Client: The target is a Hint domain-containing protein from Phaeovulum vinaykumarii. The site combines short helical stretches with neighbouring loops, and the binder is an 81-residue minibinder.

Target sequence: MNVWMTNAGAPAPHDAPVSHRAARGAVASLPGGLAQGTLILTLDGALPVEHLVPCDRVITRAGMRRVVAVEALSTRTASRRQVRVAPGALGHNRPDRALILAADTPVFVRDWRAQALCGAAQGCVPAERLIDGEFVTECDAPTRLFRLIFDSDQVIYADGVEIGCLIETADTLAA

Starting binder: QRLSRREGKELFDAEKQLLRAARRIAEGDDGPESIDRFFRNFERVENLFRRYRNKMDDDSRDFFRRLLRKKDRLKRRLERQ

How do the two fit together?

Consultant: Every structure and binding effect here is computed, not measured. The binder's first and third helices face the target's W112 and F135. Beside these lie the target's Q115, A116 and L117, its acidic D132 and E134, and a loop carrying H92 and R94. Each candidate mutates the best binder so far, called the reference, and is compared with it.

Client: What does E15K do? The binder's E15, in the first helix, rests against target W112 and close to the like-charged D132.

Consultant: Predicted affinity is far lower, and no reliable bound arrangement emerges. A positive charge near D132 looks attractive on paper, but without a dependable structure the cause of the loss stays open.

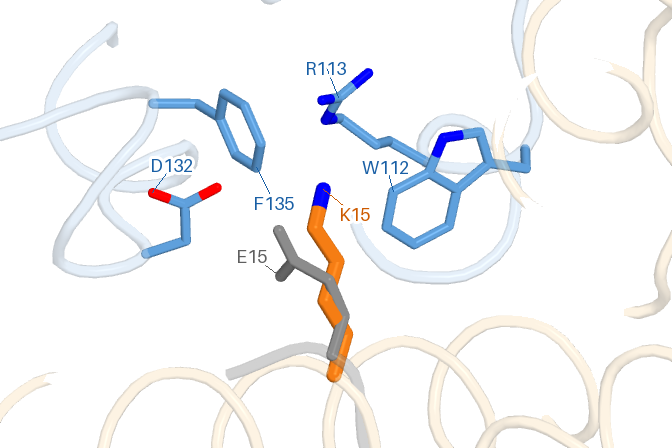
E15K laid onto the reference pose, with the old side chain gray, the new one orange, and target W112, R113, D132 and F135 blue. Throughout, dashed lines are the polar contacts of just the one model drawn; only those that persist from model to model count as bonds in the text.

Client: And E15I, which puts an uncharged side chain by the same W112 and D132?

Consultant: It underperforms in silico. Isoleucine still touches target W112 but leaves D132, and binder D59 loses its salt bridge to target R94. Taken together, the two substitutions suggest that glutamate suits this spot despite its acidic neighbour.

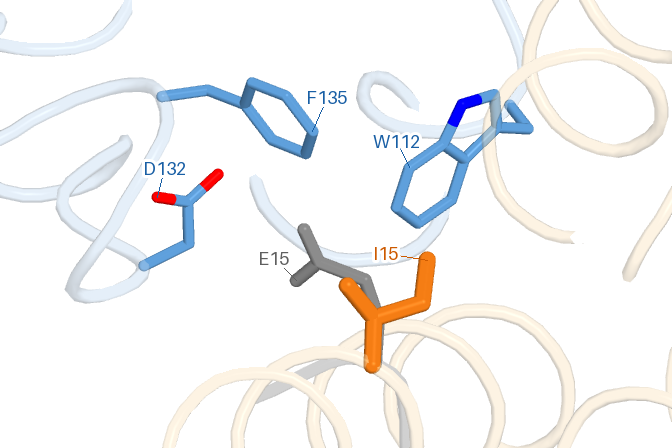
E15I beside target W112, D132 and F135.

Client: In the third helix, binder F63 lies against target W112 and F135. What happens with F63K?

Consultant: The predicted effect is strongly negative. The binder cannot be placed with confidence, plausibly because a flexible, charged side chain is a poor substitute for a ring nestled against aromatic residues.

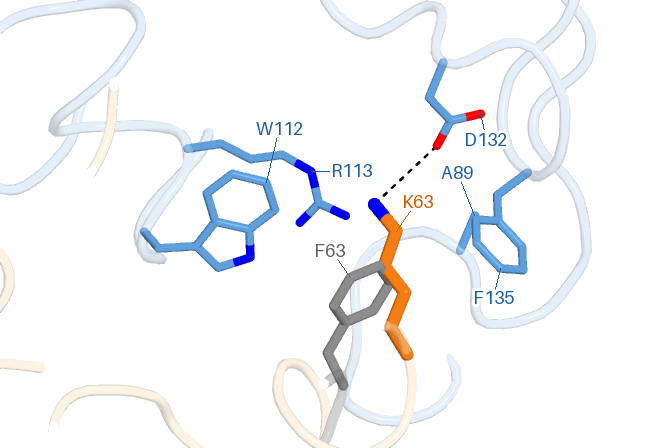
F63K with target A89, W112, R113, D132 and F135.

Client: What about F63M, keeping that contact with W112 and F135 hydrophobic?

Consultant: It is far inferior by the score. Methionine reaches both target rings and A89, but binder L19 loses target F135, binder R23 loses its hydrogen bond to the backbone of target G133, and the D59 salt bridge goes. Hydrophobicity alone seems insufficient, so the flat ring probably matters.

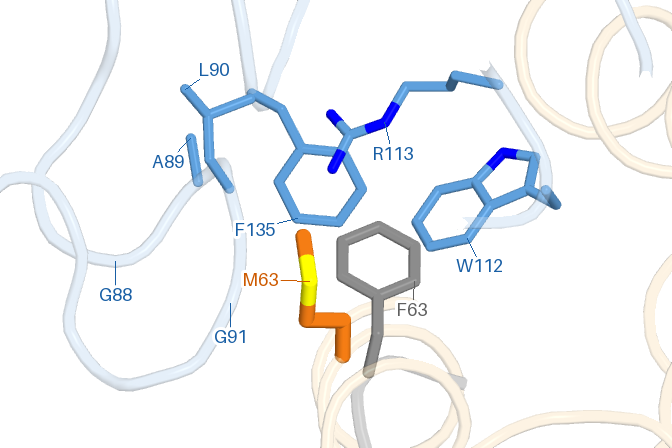
F63M among target A89, W112, R113 and F135.

Client: Binder L19, in the first helix, sits against target D132, E134 and F135. How does L19K fare?

Consultant: It is expected to reduce affinity sharply. Lysine keeps those neighbours and forms a salt bridge with D132, yet binder F12 loses target L130 and binder D59 loses its pairing with R94. The new charge pair apparently cannot make up for losing a nonpolar side chain beside F135.

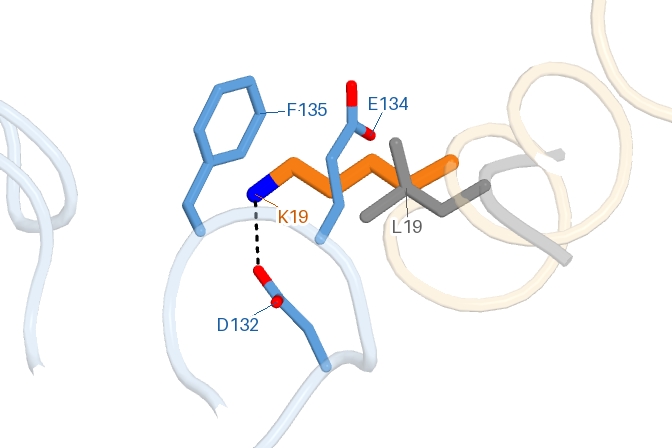
L19K next to target D132, E134 and F135.

Client: And L19I, against that same stretch of target loop?

Consultant: This candidate outperforms the starting binder in silico and becomes the reference. Isoleucine retains leucine's contacts and adds target G133, while binder R66 comes to rest on F135. Branching closer to the backbone may fit the loop more snugly while keeping the position nonpolar.

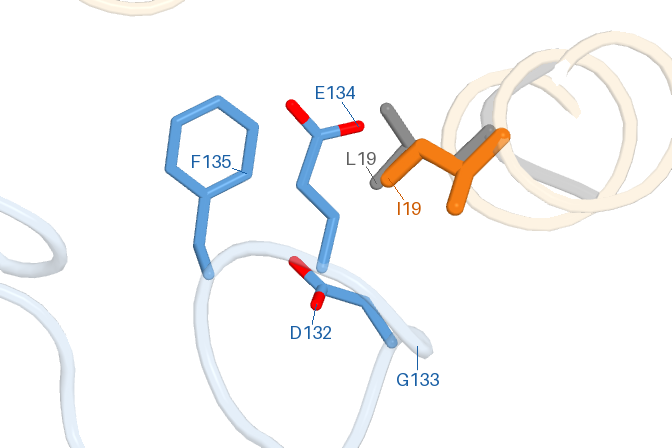
L19I against target D132, G133, E134 and F135.

Client: Binder K16, also in the first helix, touches target D132. What comes of K16H?

Consultant: Predicted affinity is higher, so the reference now carries K16H/L19I. Histidine still touches D132, and the contact changes lie elsewhere. Binder L3 and R5 gain backbone hydrogen bonds to target Q115, binder F12 trades target L130 for A116, and I19 gives up G133. A small resettling of the binder may be responsible, though histidine's own contact does not explain the gain.

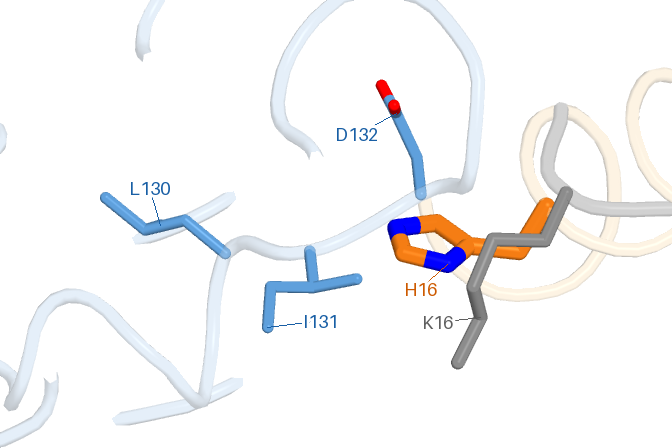
K16H near target L130, I131 and D132.

Client: Binder S4, in the loop before the first helix, only grazes target Q115. What about S4P?

Consultant: It underperforms badly in silico. Proline hardly meets Q115 either, but the flanking L3 and R5 both lose their backbone hydrogen bonds to it. Proline's ring restricts the backbone, and likely keeps this loop from taking the shape those bonds need.

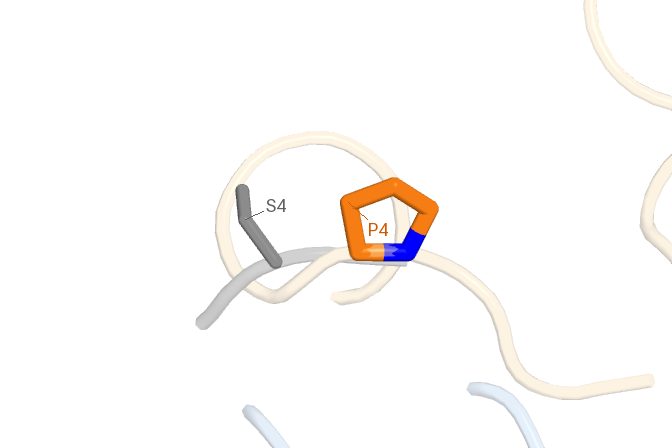
S4P, with no target residue close enough to draw.

Client: Binder F12, in the first helix, contacts target W112, R113, A116 and L117. What does F12L do?

Consultant: Predicted affinity is about the same, and the reference keeps F12. Leucine still covers W112, A116 and L117, although the binder's backbone bonds to Q115 disappear. A sizeable nonpolar side chain seems sufficient here, and losing those bonds is evidently not always costly.

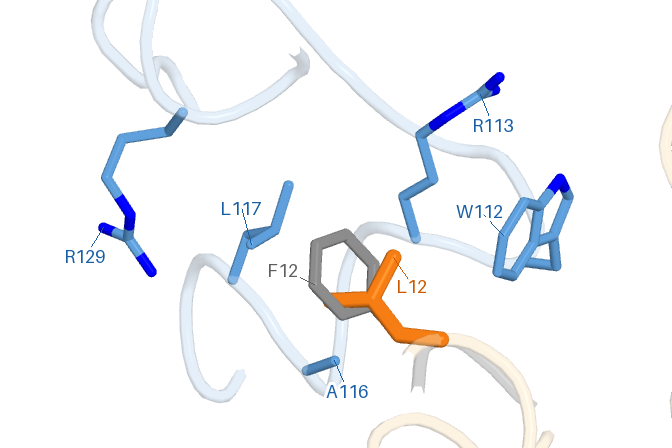
F12L with target W112, R113, A116, L117 and R129.

Client: And F12D, placing an acid against that same patch?

Consultant: The predicted effect is heavily negative. The binder adopts a different pose, in which aspartate hydrogen-bonds to target W112 and forms a salt bridge with R113, but no longer touches A116 or L117. A short, charged group probably cannot cover the nonpolar surface that phenylalanine and leucine both reach.

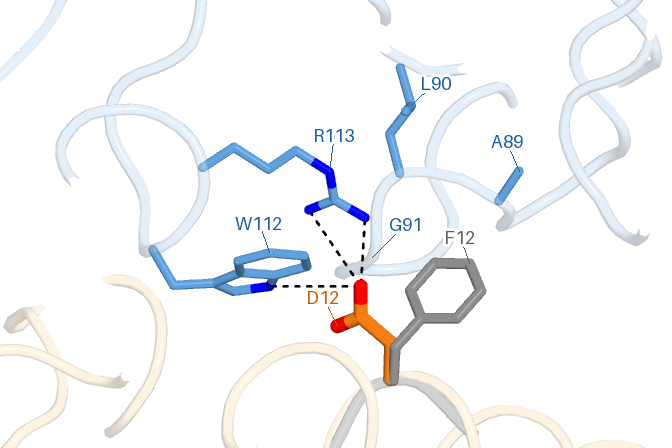
F12D, with the reference laid onto the new pose, near target A89, L90, G91, W112 and R113.

Client: Back at binder S4, with its glancing touch on target Q115, how does S4N compare?

Consultant: It is level with the reference by the score and is not kept. Asparagine also just brushes Q115, and binder Q1 picks up a contact with target D111. This fits the idea that proline's cost comes from the backbone.

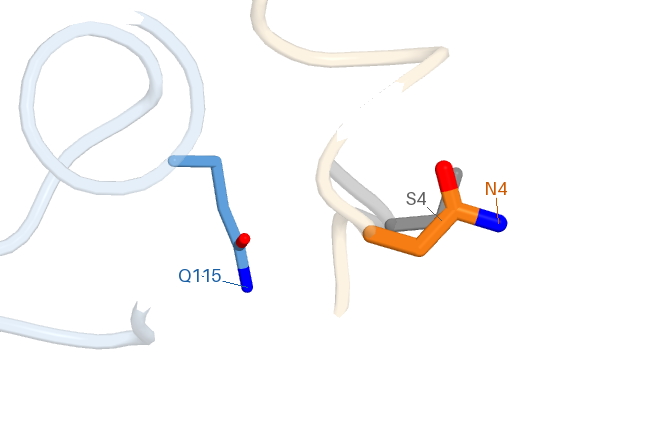
S4N beside target Q115.

Client: Binder H16 leans on target D132. What happens with H16R?

Consultant: The predicted effect is neutral, so H16 stays. Arginine keeps D132 and hydrogen-bonds to the backbone of target R129, L130 and I131. Meanwhile binder R5 loses its bond to Q115, and binder E15 loses a hydrogen bond that it makes to W112 in the reference, so gains and losses may cancel. Because arginine matches histidine, shedding positive charge is unlikely to explain histidine's advantage over lysine.

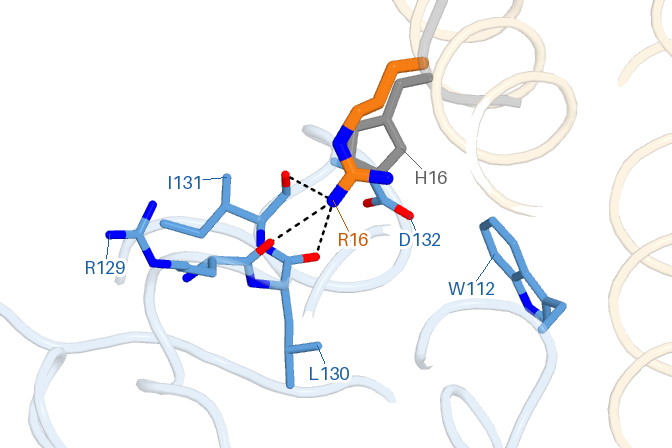
H16R with target W112, R129, L130, I131 and D132.

Client: Binder L3, in the opening loop, touches target W112 and bonds to Q115 through its backbone. What about L3E?

Consultant: That mutation is expected to reduce affinity. Glutamate finds no lasting contact with the target, and binder R5 also loses its bond to Q115. Leucine probably helps hold the loop in place by lying against the tryptophan.

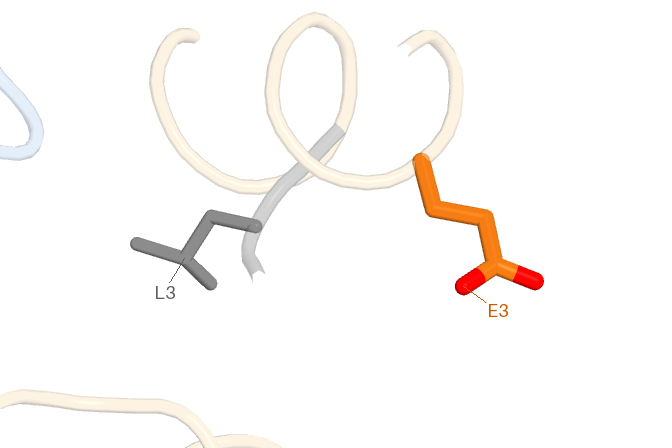
L3E, with the reference laid onto the new pose and no target residue near enough to draw.

Client: Binder G8, in the first helix, scarcely reaches target W112, Q115 and A116. How does G8V do?

Consultant: Predicted affinity is much lower. Valine makes contact with those residues, but binder L3 comes off W112, and both L3 and R5 lose their bonds to Q115. The added bulk likely crowds a place where glycine lets the helix approach closely.

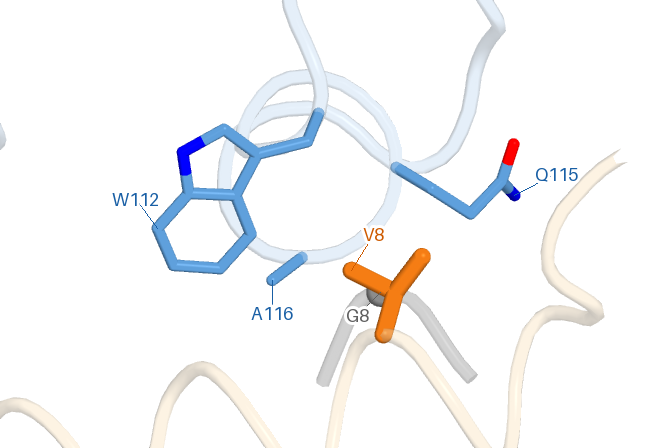
G8V facing target W112, Q115 and A116.

Client: What does F63H do, given that binder F63 rests on target W112 and F135?

Consultant: It is inferior by the score. Histidine touches both rings, but hydrogen bonds shift across the interface: binder R5, E15 and D59 lose theirs, while D58 and S60 gain some. The drop is milder than lysine or methionine shows against the earlier reference, which suggests that a ring helps and a larger, nonpolar one helps more.

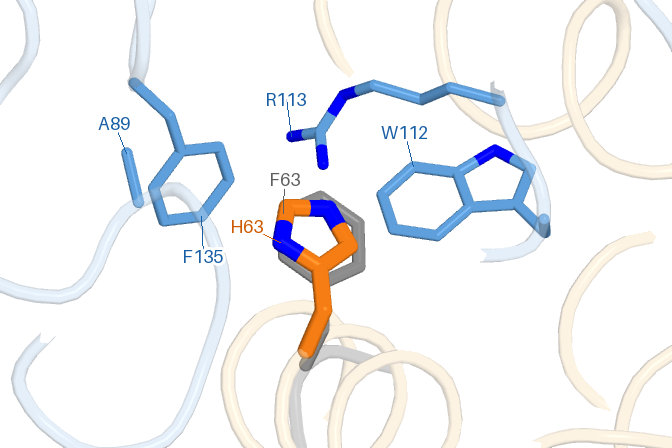
F63H among target A89, W112, R113 and F135.

Client: And S4A, trimming the serine that skims target Q115?

Consultant: It is expected to leave affinity essentially unchanged, and S4 remains. Alanine is just as marginal at Q115, while binder R66 moves from target F135 to a hydrogen bond with the backbone of G88. The serine hydroxyl appears dispensable.

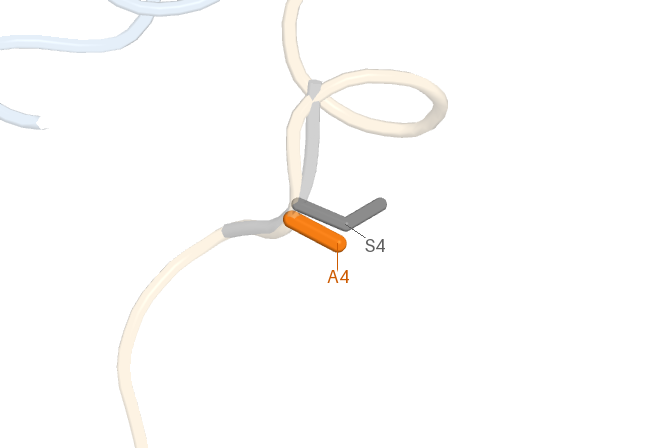
S4A, with no target residue within drawing distance.

Client: Binder F64, in the third helix, touches target W112. What is the effect of F64W?

Consultant: It performs on a par with the reference in silico and is not carried forward. The larger ring still meets W112, while binder E15 shifts from W112 toward D132 and R66 moves from F135 to G88. There seems to be room for a bigger aromatic group, but no net benefit.

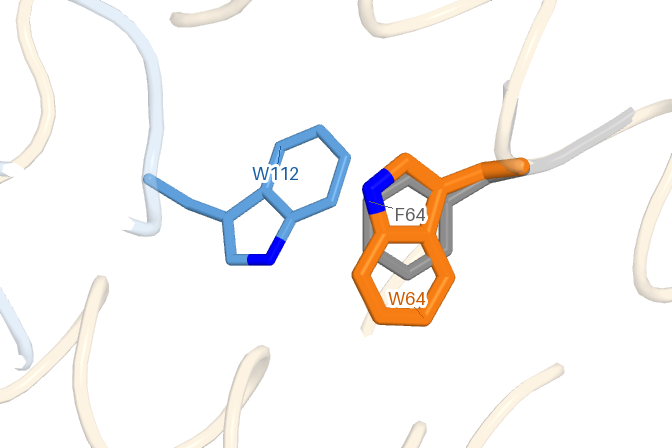
F64W against target W112.

Client: Which design comes out best overall?

Consultant: It is K16H/L19I, whose predicted affinity is far higher than the starting binder's and whose interface is modelled with confidence.

Final binder: QRLSRREGKELFDAEHQLIRAARRIAEGDDGPESIDRFFRNFERVENLFRRYRNKMDDDSRDFFRRLLRKKDRLKRRLERQ

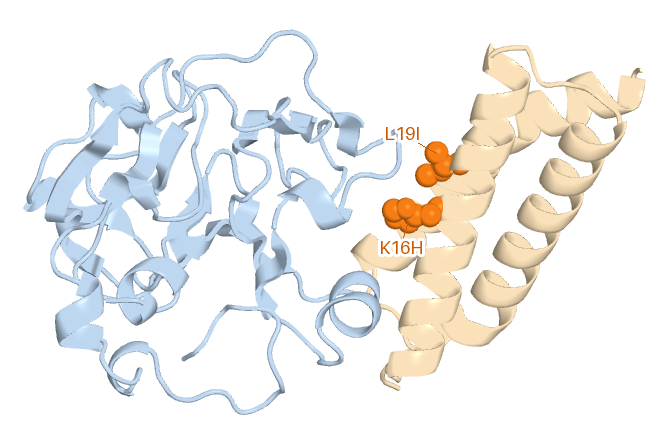
The final complex, with the target pale blue, the binder pale orange, and the K16H/L19I side chains as orange spheres.

Client: So what does this target want from a binder?

Consultant: The predictions favor nonpolar cover for the target's W112 and F135. Binder L3, L11, F12, F63 and F64 surround W112, while I19 and F63 meet F135. Position 63 does best with phenylalanine, position 19 with isoleucine, and position 3 with leucine over glutamate. Position 12 accepts phenylalanine or leucine, and position 64 phenylalanine or tryptophan.

Around that core, they favor glutamate at 15, hydrogen-bonded to target W112, and histidine or arginine at 16. Glycine at 8 and serine, asparagine or alanine at 4 suit the binder's approach to target Q115. Salt bridges from binder D59 to target R94, and from binder K70 and K71 to target E134, line the edge, though no candidate tests them directly.

The things to avoid are lysine at 15, 19 or 63, acids at 3 or 12, isoleucine at 15, methionine or histidine at 63, proline at 4 and valine's bulk at 8. In these predictions, a new salt bridge does not repay the loss of a well-fitted nonpolar side chain.